The target is Immunity protein 8 from Rhodobacterales.

Target sequence: MDEVTLVKTRLQAGIWEGELYVPDTATDLPEIEVTYLDQPVQGHTLTEDPERDGVWFFRFVVPSEMINDGVQTFLMTERETGRVLNSLSMIAGEGLSEDIRAEMDLLRQELDLLKRAFRRHCVETGSH

Starting antibody Fv, numbered sequentially along each chain: VH: QVQLVQSGAEVKKPGSSVKVSCKASGGTFKYRYYHWVRQAPGQGLEWIGRILPRFGTTNYNQKFKGRATITADKSTSTAYMELSSLRSEDTAVYYCARGSAPSPGALDYWGQGTLVTVSS VL: QIQLTQSPSSLSASVGDRVTITCSASSSVYYIYWYQQKPGKAPKAWIYYTSSLYSGVPSRFSGSGSGTDYTLTISSLQPEDFATYYCQQHNKYSLTFGGGTKVEIK

The predicted pose of the binder on its target:
């Protein structure tokens, strides 16, 4: 209710951008922390929008050393409360792709078996 | 460029009060925390408290609660710190400092300091 | 409130020496901030978020640490590094400084 919100606007070239909205009913400004696996990640900035009162531009650059195979999730939280304002989940490399690819291969094999059974059925009954 | 310009040095008697001003220019005022920090001669830095002018929200070092009052005037972009019931131990340079945007307790800009001398 | 203990309280070193200043917190903190103060001047913001340098701070300075133990390191001391260095932490309710470390050049 009297809480600051962070809304994503863009992710491009490793840069996550959003807008932080400070409602008129707020009593404090949160300290925003970016974490990965519960460890702080540096590199975020906040810049007040000169045209909209209570709006801040948030920017976070994903550190290159933290881009690895699989799923990486970064949380944007209020430091003192742990409240999650937003998150970034990145899926890279073969880890997730292999799981999806394997599942697709299994489905293709099952479809091929069904196609062969159907063709055999059609030949046996359509000989007529 | 952000600048914090403080009021001039003061000499006060024990038991009196002092009010130090800190005028901010060159940046946003109401959405930044303004902190007061003092330094007694030859001593380290001691945080007094802070204010967020937009909402009037204050936090004080418990040592000064009841004696220190921090206020802000948004129309003049000026923060104030008033310390009452002065004692000789309150002789110090009083600094104002501005908190950063991503970290309100990271004191990125400091005023020049105001010497307050308490002597009988 | 969290107490910060700096060690040593003072040190003398030669130009080119590697200097390490420690800051120990009475309980775990998220970040340590460092300030440089020269005699007669206001402190200057030096390091934020434990390890990030403010603009204009020479690359010979570095910060590290986690939990309760933090350091500021000057890899090759220069004459202009003569100053007192303070560590600092804050939470939503309070802010504390370490006692300071005075660095003197031999």
């Amino acid at each position: 209710m009297d809480e600051v919100t962070l809304v994503k606007t863009r992710l491009q070239a490793g840069i996550w951008e959003g807008e932080l909205y400070v409602p008129d009913t707020a009593t404090d400004l949160p300290e925003i922390e970016v974490t990965y696996l519960d460890q702080p990640v540096q590199g975020h900035t906040l810049t007040e929008d000169p045209e909209r009162d209570g709006v801040w531009f948030f920017r976070f650059v994903v550190p290159s050393e933290m881009i690895n195979d699989g799923v990486q999730t970064f949380l944007m939280t209020e430091r003192e409360t742990g409240r999650v304002l937003n998150s970034l989940s990145m899926i890279a490399g073969e880890g997730l792709s292999e799981d999806i690819r394997a599942e697709m291969d299994l489905l293709r094999q099952e479809l091929d078996l069904l196609k062969r059974a159907f063709r055999r059925h059609c030949v046996e009954t359509g000989s007529h | 460029q952000v600048q914090l310009v403080q009021s001039g040095a003061e000499v006060k008697k024990p038991g009196s009060s002092v009010k130090v001003s800190c005028k901010a220019s060159g940046g946003t005022f109401k959405y930044r925390y303004y902190h007061w920090v003092r330094q007694a001669p030859g001593q380290g830095l001691e945080w007094i408290g802070r204010i967020l002018p937009r909402f009037g929200t204050t936090n004080y070092n418990q040592k000064f609660k009841g004696r220190a009052t921090i206020t802000a005037d948004k129309s003049t972009s000026t923060a104030y710190m008033e310390l009452s019931s002065l004692r000789s131990e309150d002789t110090a340079v009083y600094y104002c400092a501005r908190g950063s945007a991503p970290s309100p307790g990271a004191l990125d800009y400091w005023g020049q300091g105001t010497l307050v001398t308490v002597s009988s | 409130q969290i107490q910060l203990t700096q060690s040593p309280s003072s040190l003398s070193a030669s130009v080119g020496d590697r200097v390490t200043i420690t800051c120990s917190a009475s309980s775990s903190v998220y970040y340590i901030y460092w300030y440089q103060q020269k005699p007669g001047k206001a402190p200057k913001a030096w390091i934020y978020y434990t390890s990030s340098l403010y603009s204009g701070v020479p690359s010979r300075f570095s910060g590290s640490g986690s939990g309760t133990d933090y350091t500021l390191t000057i890899s090759s001391l220069q004459p202009e590094d003569f100053a007192t260095y303070y560590c600092q932490q804050h939470n939503k309710y309070s802010l504390t400084f370490g006692g300071g470390t005075k660095v003197e050049i031999k």

All structures and binding effects described here are computed, not measured.

## Variant 1: VH F55R

VH F55, in CDR-H2, rests against the target's loop residues V22, A26 and T27. Replacing it with arginine is predicted to weaken binding greatly. The variant cannot be placed reliably on the target, perhaps because a flexible, charged side chain is a poor substitute for a ring on these small, partly nonpolar residues. The starting design remains the current lead.

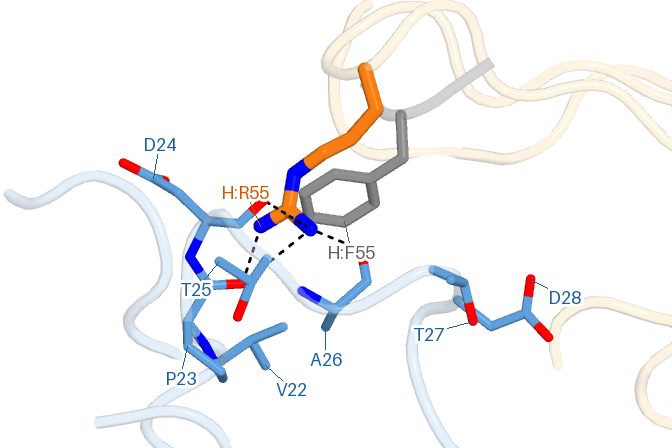
VH F55R near target V22, A26 and T27, with the old side chain gray, the new one orange and target residues blue. Only one of the repeated predictions is pictured each time, with dashes for its possible hydrogen bonds; the text goes by what most predictions agree on, which may be fewer bonds.

## Variant 2: VH Y31N and VL Y30R

VH Y31, in CDR-H1, hydrogen-bonds to target D53 and lies against D53, G54 and W56. VL Y30, in CDR-L1, leans on target R79. The variant comes out ahead in the prediction and becomes the current lead.

VH N31 still touches target W56 but hydrogen-bonds to E48, while VL R30 forms a salt bridge with target E33 and contacts P40. Elsewhere, VH R54 pairs with target D53, VH F55 reaches target D28 and VL Y31 bonds to target E33, although VH A101 leaves target W56. Both new residues plausibly suit this acidic surface, but their contributions cannot be separated.

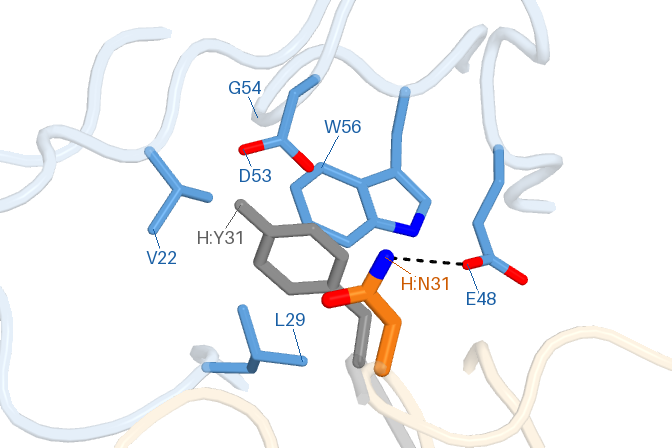
VH Y31N beside target E48, D53, G54 and W56.

## Variant 3: VL R30G

Glycine removes the side chain that pairs with target E33 and touches P40. The variant scores about level with the current lead and is not kept. VL G30 only grazes target R79, so the lost salt bridge seems to be worth little here. Charge pairs often barely repay the cost of shedding water.

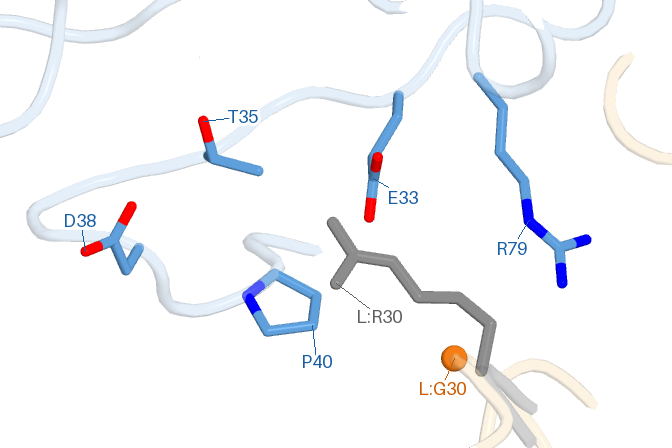
VL R30G near target E33, P40 and R79.

## Variant 4: VH R32Y and VL K92R

VH R32, in CDR-H1, hardly reaches target E48. VL K92, in CDR-L3, lies against target E80 and hydrogen-bonds to it through its own backbone. This variant is expected to be a stronger binder, and both substitutions are carried forward.

VH Y32 hydrogen-bonds to target E48 and presses against both E48 and W56, which lie in strands. VL R92 retains the contacts with target E80 and adds a salt bridge to D28. The gain could come from tyrosine's combination of ring and hydroxyl, from arginine's longer reach, or from both.

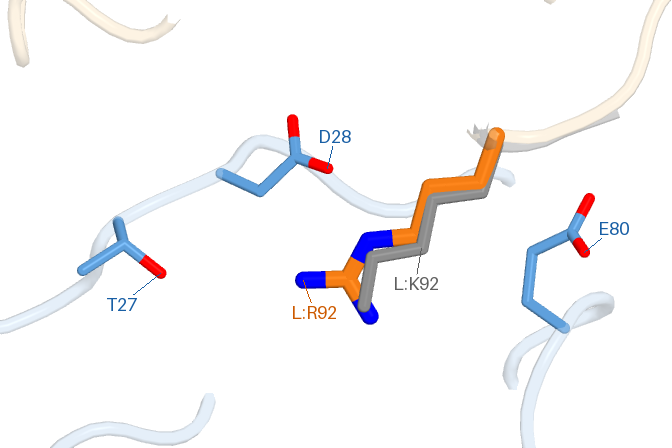
VL K92R with target T27, D28 and E80.

## Variant 5: VH F55S and VH S103P

VH F55 covers target V22, A26, T27 and D28, while VH S103, in CDR-H3, hydrogen-bonds to target E31. The variant scores far below the current lead and yields no dependable bound structure. Serine lacks the ring's surface, and proline has no hydrogen-bond donor and restricts the backbone, so either change could contribute.

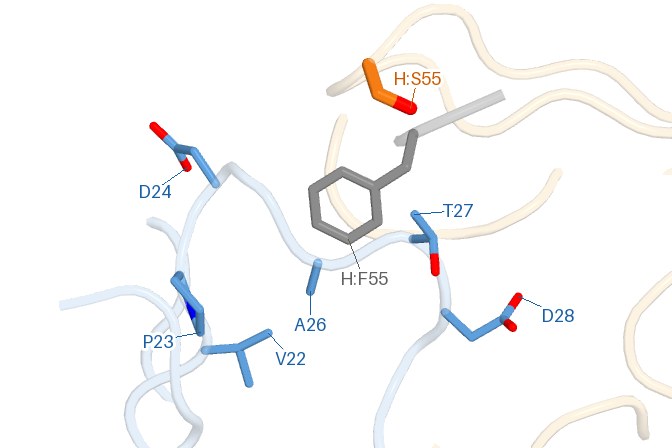
VH F55S alongside target V22, A26, T27 and D28.

## Variant 6: VH F55T

Threonine replaces the same ring over target V22, A26, T27 and D28. The substitution is predicted to weaken binding and is dropped.

VH T55 touches only target T27. Its neighbour VH R54 loses salt bridges to target D24 and D53 and bonds to the backbone of A26 instead. Despite some new contacts elsewhere, a small side chain apparently leaves the patch poorly covered and may unsettle the adjacent arginine.

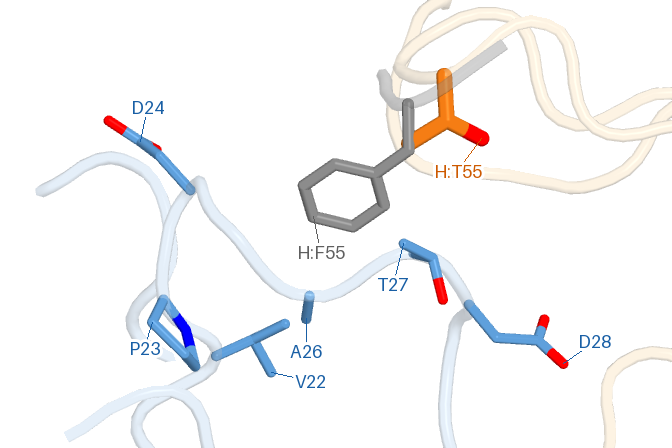
VH F55T near target V22, D24, A26 and T27.

## Variant 7: VH R54H and VH S103K

VH R54, in CDR-H2, forms salt bridges with target D24 and D53, and VH S103 bonds to target E31. The variant comes out far behind in the prediction, with its position on the target uncertain. Histidine, shorter and mostly neutral, may serve the aspartates poorly. Lysine complements the charge of target E31 but may be too long for serine's place.

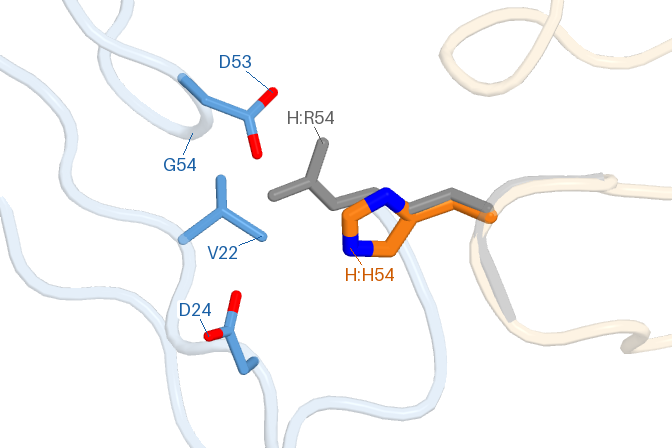
VH R54H, overlaid on the earlier design's pose, near target D24 and D53.

## Variant 8: VH N31R and VL R30I

VH N31 bonds to target E48 and touches W56. VL R30 pairs with target E33 and lies along P40 and R79. The result is expected to be a much weaker binder, and there are no trustworthy contacts to explain it. Arginine might crowd the asparagine's site, or isoleucine might fit badly among charged neighbours.

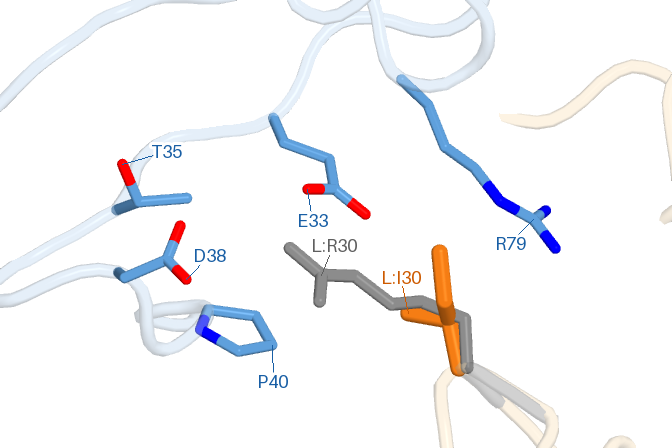
VL R30I, overlaid on the earlier design's pose, near target E33, P40 and R79.

## Variant 9: VH R54K and VL R30S

Both arginines make salt bridges, VH R54 to target D24 and D53, and VL R30 to target E33. Together the substitutions are predicted to weaken binding sharply.

VH K54 holds only target D53, and VL S30 just brushes target R79. The earlier tolerance of glycine at VL 30 hints that lysine cannot replace arginine's broad charged group at VH 54, but neither substitution is tested alone.

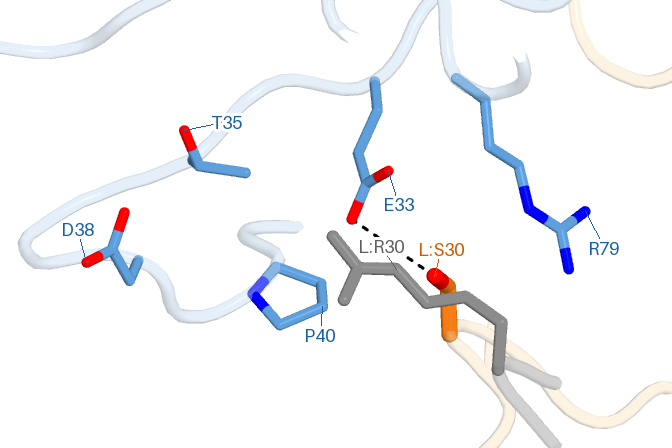
VL R30S beside target E33, P40 and R79.

## Variant 10: VH Y32M and VL R30Y

VH Y32 bonds to target E48 and rests on W56, while VL R30 pairs with target E33. The variant scores below the current lead.

VH M32 scarcely meets target E48, and VL Y30 touches target E33 and R79 without a salt bridge. VH S103 also loses its bond to target E31. The loss of these polar contacts is a likely cause, though each substitution's share is unknown.

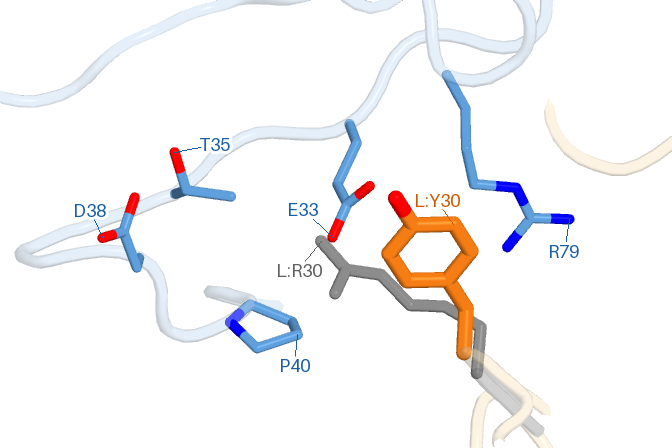
VL R30Y with target E33, P40 and R79.

## Variant 11: VH P102T

VH P102, in CDR-H3, makes only glancing contact with target E31, I32 and L46. Threonine is predicted to strengthen binding, and this variant becomes the current lead.

VH T102 hydrogen-bonds to the backbone of target L46, a strand residue, while VH T28 loses some packing against target E48. The gain belongs to this single substitution and probably reflects a bond that proline's side chain cannot make. A freer loop backbone may also help.

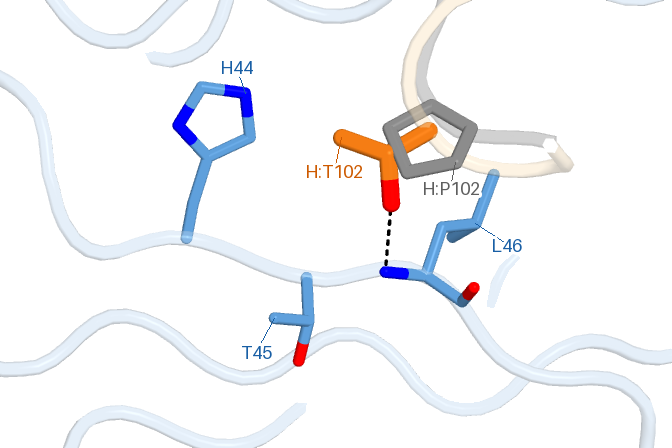
VH P102T next to target H44, T45 and L46.

## Variant 12: VH F55S

Serine, this time alone, replaces the ring over target V22, A26, T27 and D28. The variant comes out behind in the prediction.

VH S55 touches target T27 and bonds to its backbone, but the wider packing disappears, as does the salt bridge from VH R54 to target D53. A new hydrogen bond apparently cannot make up for the ring's broad contact.

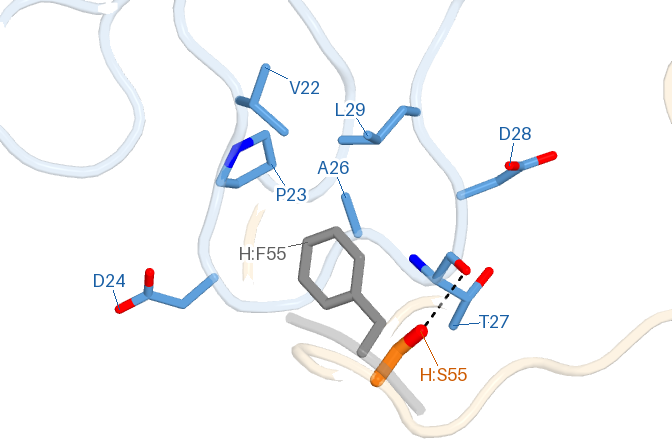
VH F55S near target V22, A26, T27, D28 and L29.

## Variant 13: VL Y31I

VL Y31, in CDR-L1, hydrogen-bonds to target E33 and lies against E33, P40 and R79. Isoleucine leaves predicted binding essentially unchanged, so the current lead stays.

VL I31 barely reaches target R79, while VL R30 gains a bond to the backbone of target D38. Either that compensates, or the tyrosine's contacts contribute little.

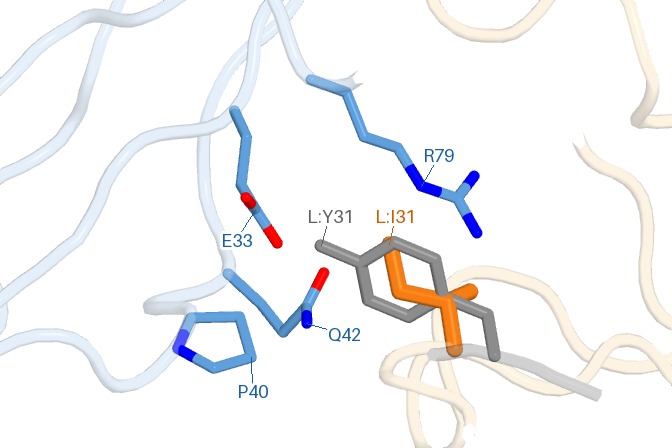
VL Y31I among target E33, P40, Q42 and R79.

## Variant 14: VH P104M

VH P104, in CDR-H3, sits against target E31. With methionine there, the variant is expected to be a weaker binder.

VH M104 contacts target L29 instead, and VH T102 touches target L46 but no longer hydrogen-bonds to it. Proline may hold the loop in a shape that supports this bond. Compare VH 102, where replacing proline helps: nearby prolines can have different roles.

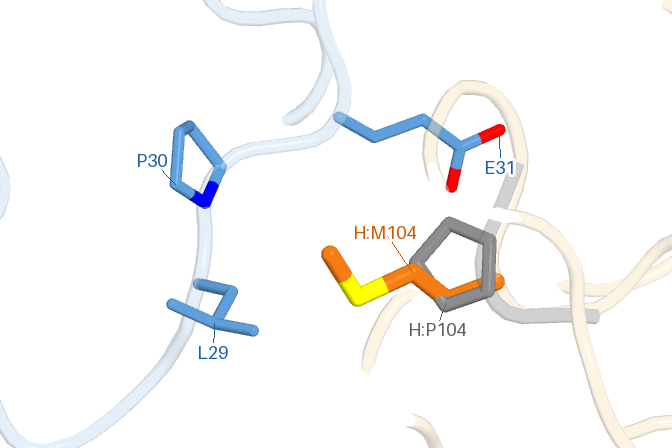
VH P104M beside target L29, P30 and E31.

## Variant 15: VL Y31W

Tryptophan replaces the tyrosine that bonds to target E33 and touches P40 and R79. The variant comes out about even in the prediction and is not adopted.

VL W31 lies against target P40 and Q42 without the hydrogen bond, and VL R30 ends up near the like charge of target R79. As with isoleucine, the position appears tolerant of different shapes.

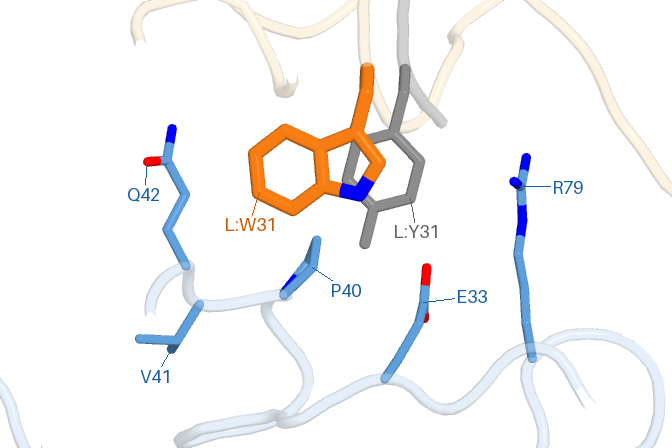
VL Y31W near target E33, P40, Q42 and R79.

## Variant 16: VH R54M and VL Y33R

In the current lead, VH R54 pairs with target D53 alone, and VL Y33, in CDR-L1, only skims target E31 and R79. The variant scores far below that lead, and no reliable complex emerges. Methionine cannot form the salt bridge, and the new arginine may be repelled by target R79, but either explanation is conjecture.

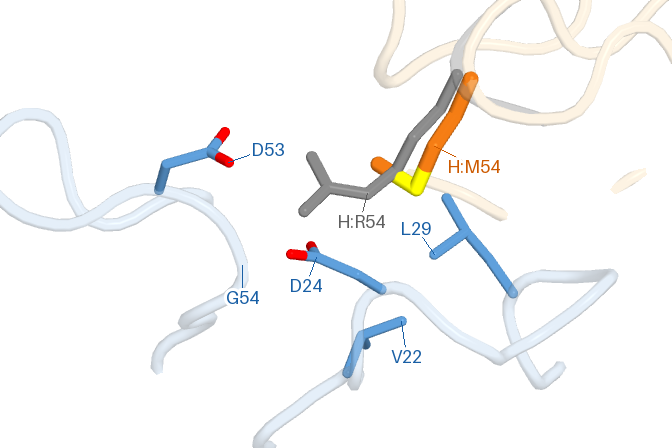
VH R54M, overlaid on the earlier design's pose, near target D24, L29 and D53.

## The resulting design

Variant 11 is the best overall and is expected to be a much stronger binder than the starting design. It carries VH Y31N, R32Y and P102T, with VL Y30R and K92R.

Final sequence: VH: QVQLVQSGAEVKKPGSSVKVSCKASGGTFKNYYYHWVRQAPGQGLEWIGRILPRFGTTNYNQKFKGRATITADKSTSTAYMELSSLRSEDTAVYYCARGSATSPGALDYWGQGTLVTVSS VL: QIQLTQSPSSLSASVGDRVTITCSASSSVRYIYWYQQKPGKAPKAWIYYTSSLYSGVPSRFSGSGSGTDYTLTISSLQPEDFATYYCQQHNRYSLTFGGGTKVEIK

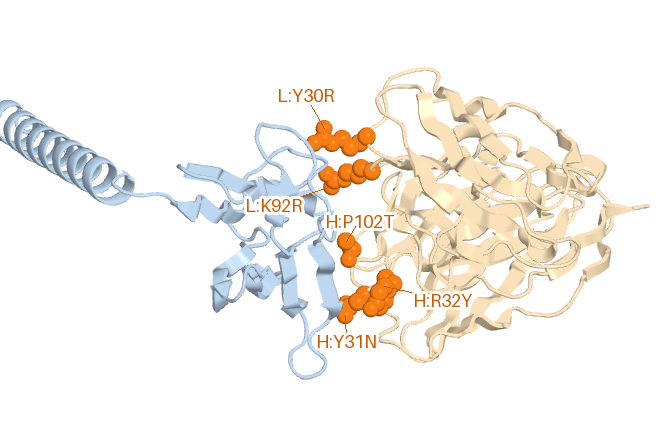
The whole final complex, with the target pale blue, the binder pale orange and side chains that differ from the start as orange spheres.

The predictions favor a binder that meets this acidic surface with hydrogen-bond donors and well-placed positive charges, and covers target V22 and A26 through D28 with a ring. Single substitutions give the clearest evidence, supporting phenylalanine at VH 55, threonine at VH 102 to reach the backbone of target L46, and proline at VH 104.

Paired substitutions suggest, less firmly, arginine at VH 54 facing target D53, asparagine and tyrosine at VH 31 and 32 around target E48 and W56, and a small donor such as serine at VH 103 for target E31. Arginine also appears to suit VL 92 beside target E80, although its salt bridge to D28 is absent from the final model. VL 30 and 31 tolerate the single changes tried despite their contacts with target E33.

The predictions argue against small polar or charged residues at VH 55 and against methionine at VH 104. They also advise caution in replacing VH R54 or adding positive charge without regard to fit, since every variant that removes this arginine, or puts a long basic side chain at VH 31, VH 103 or VL 33, falls far behind.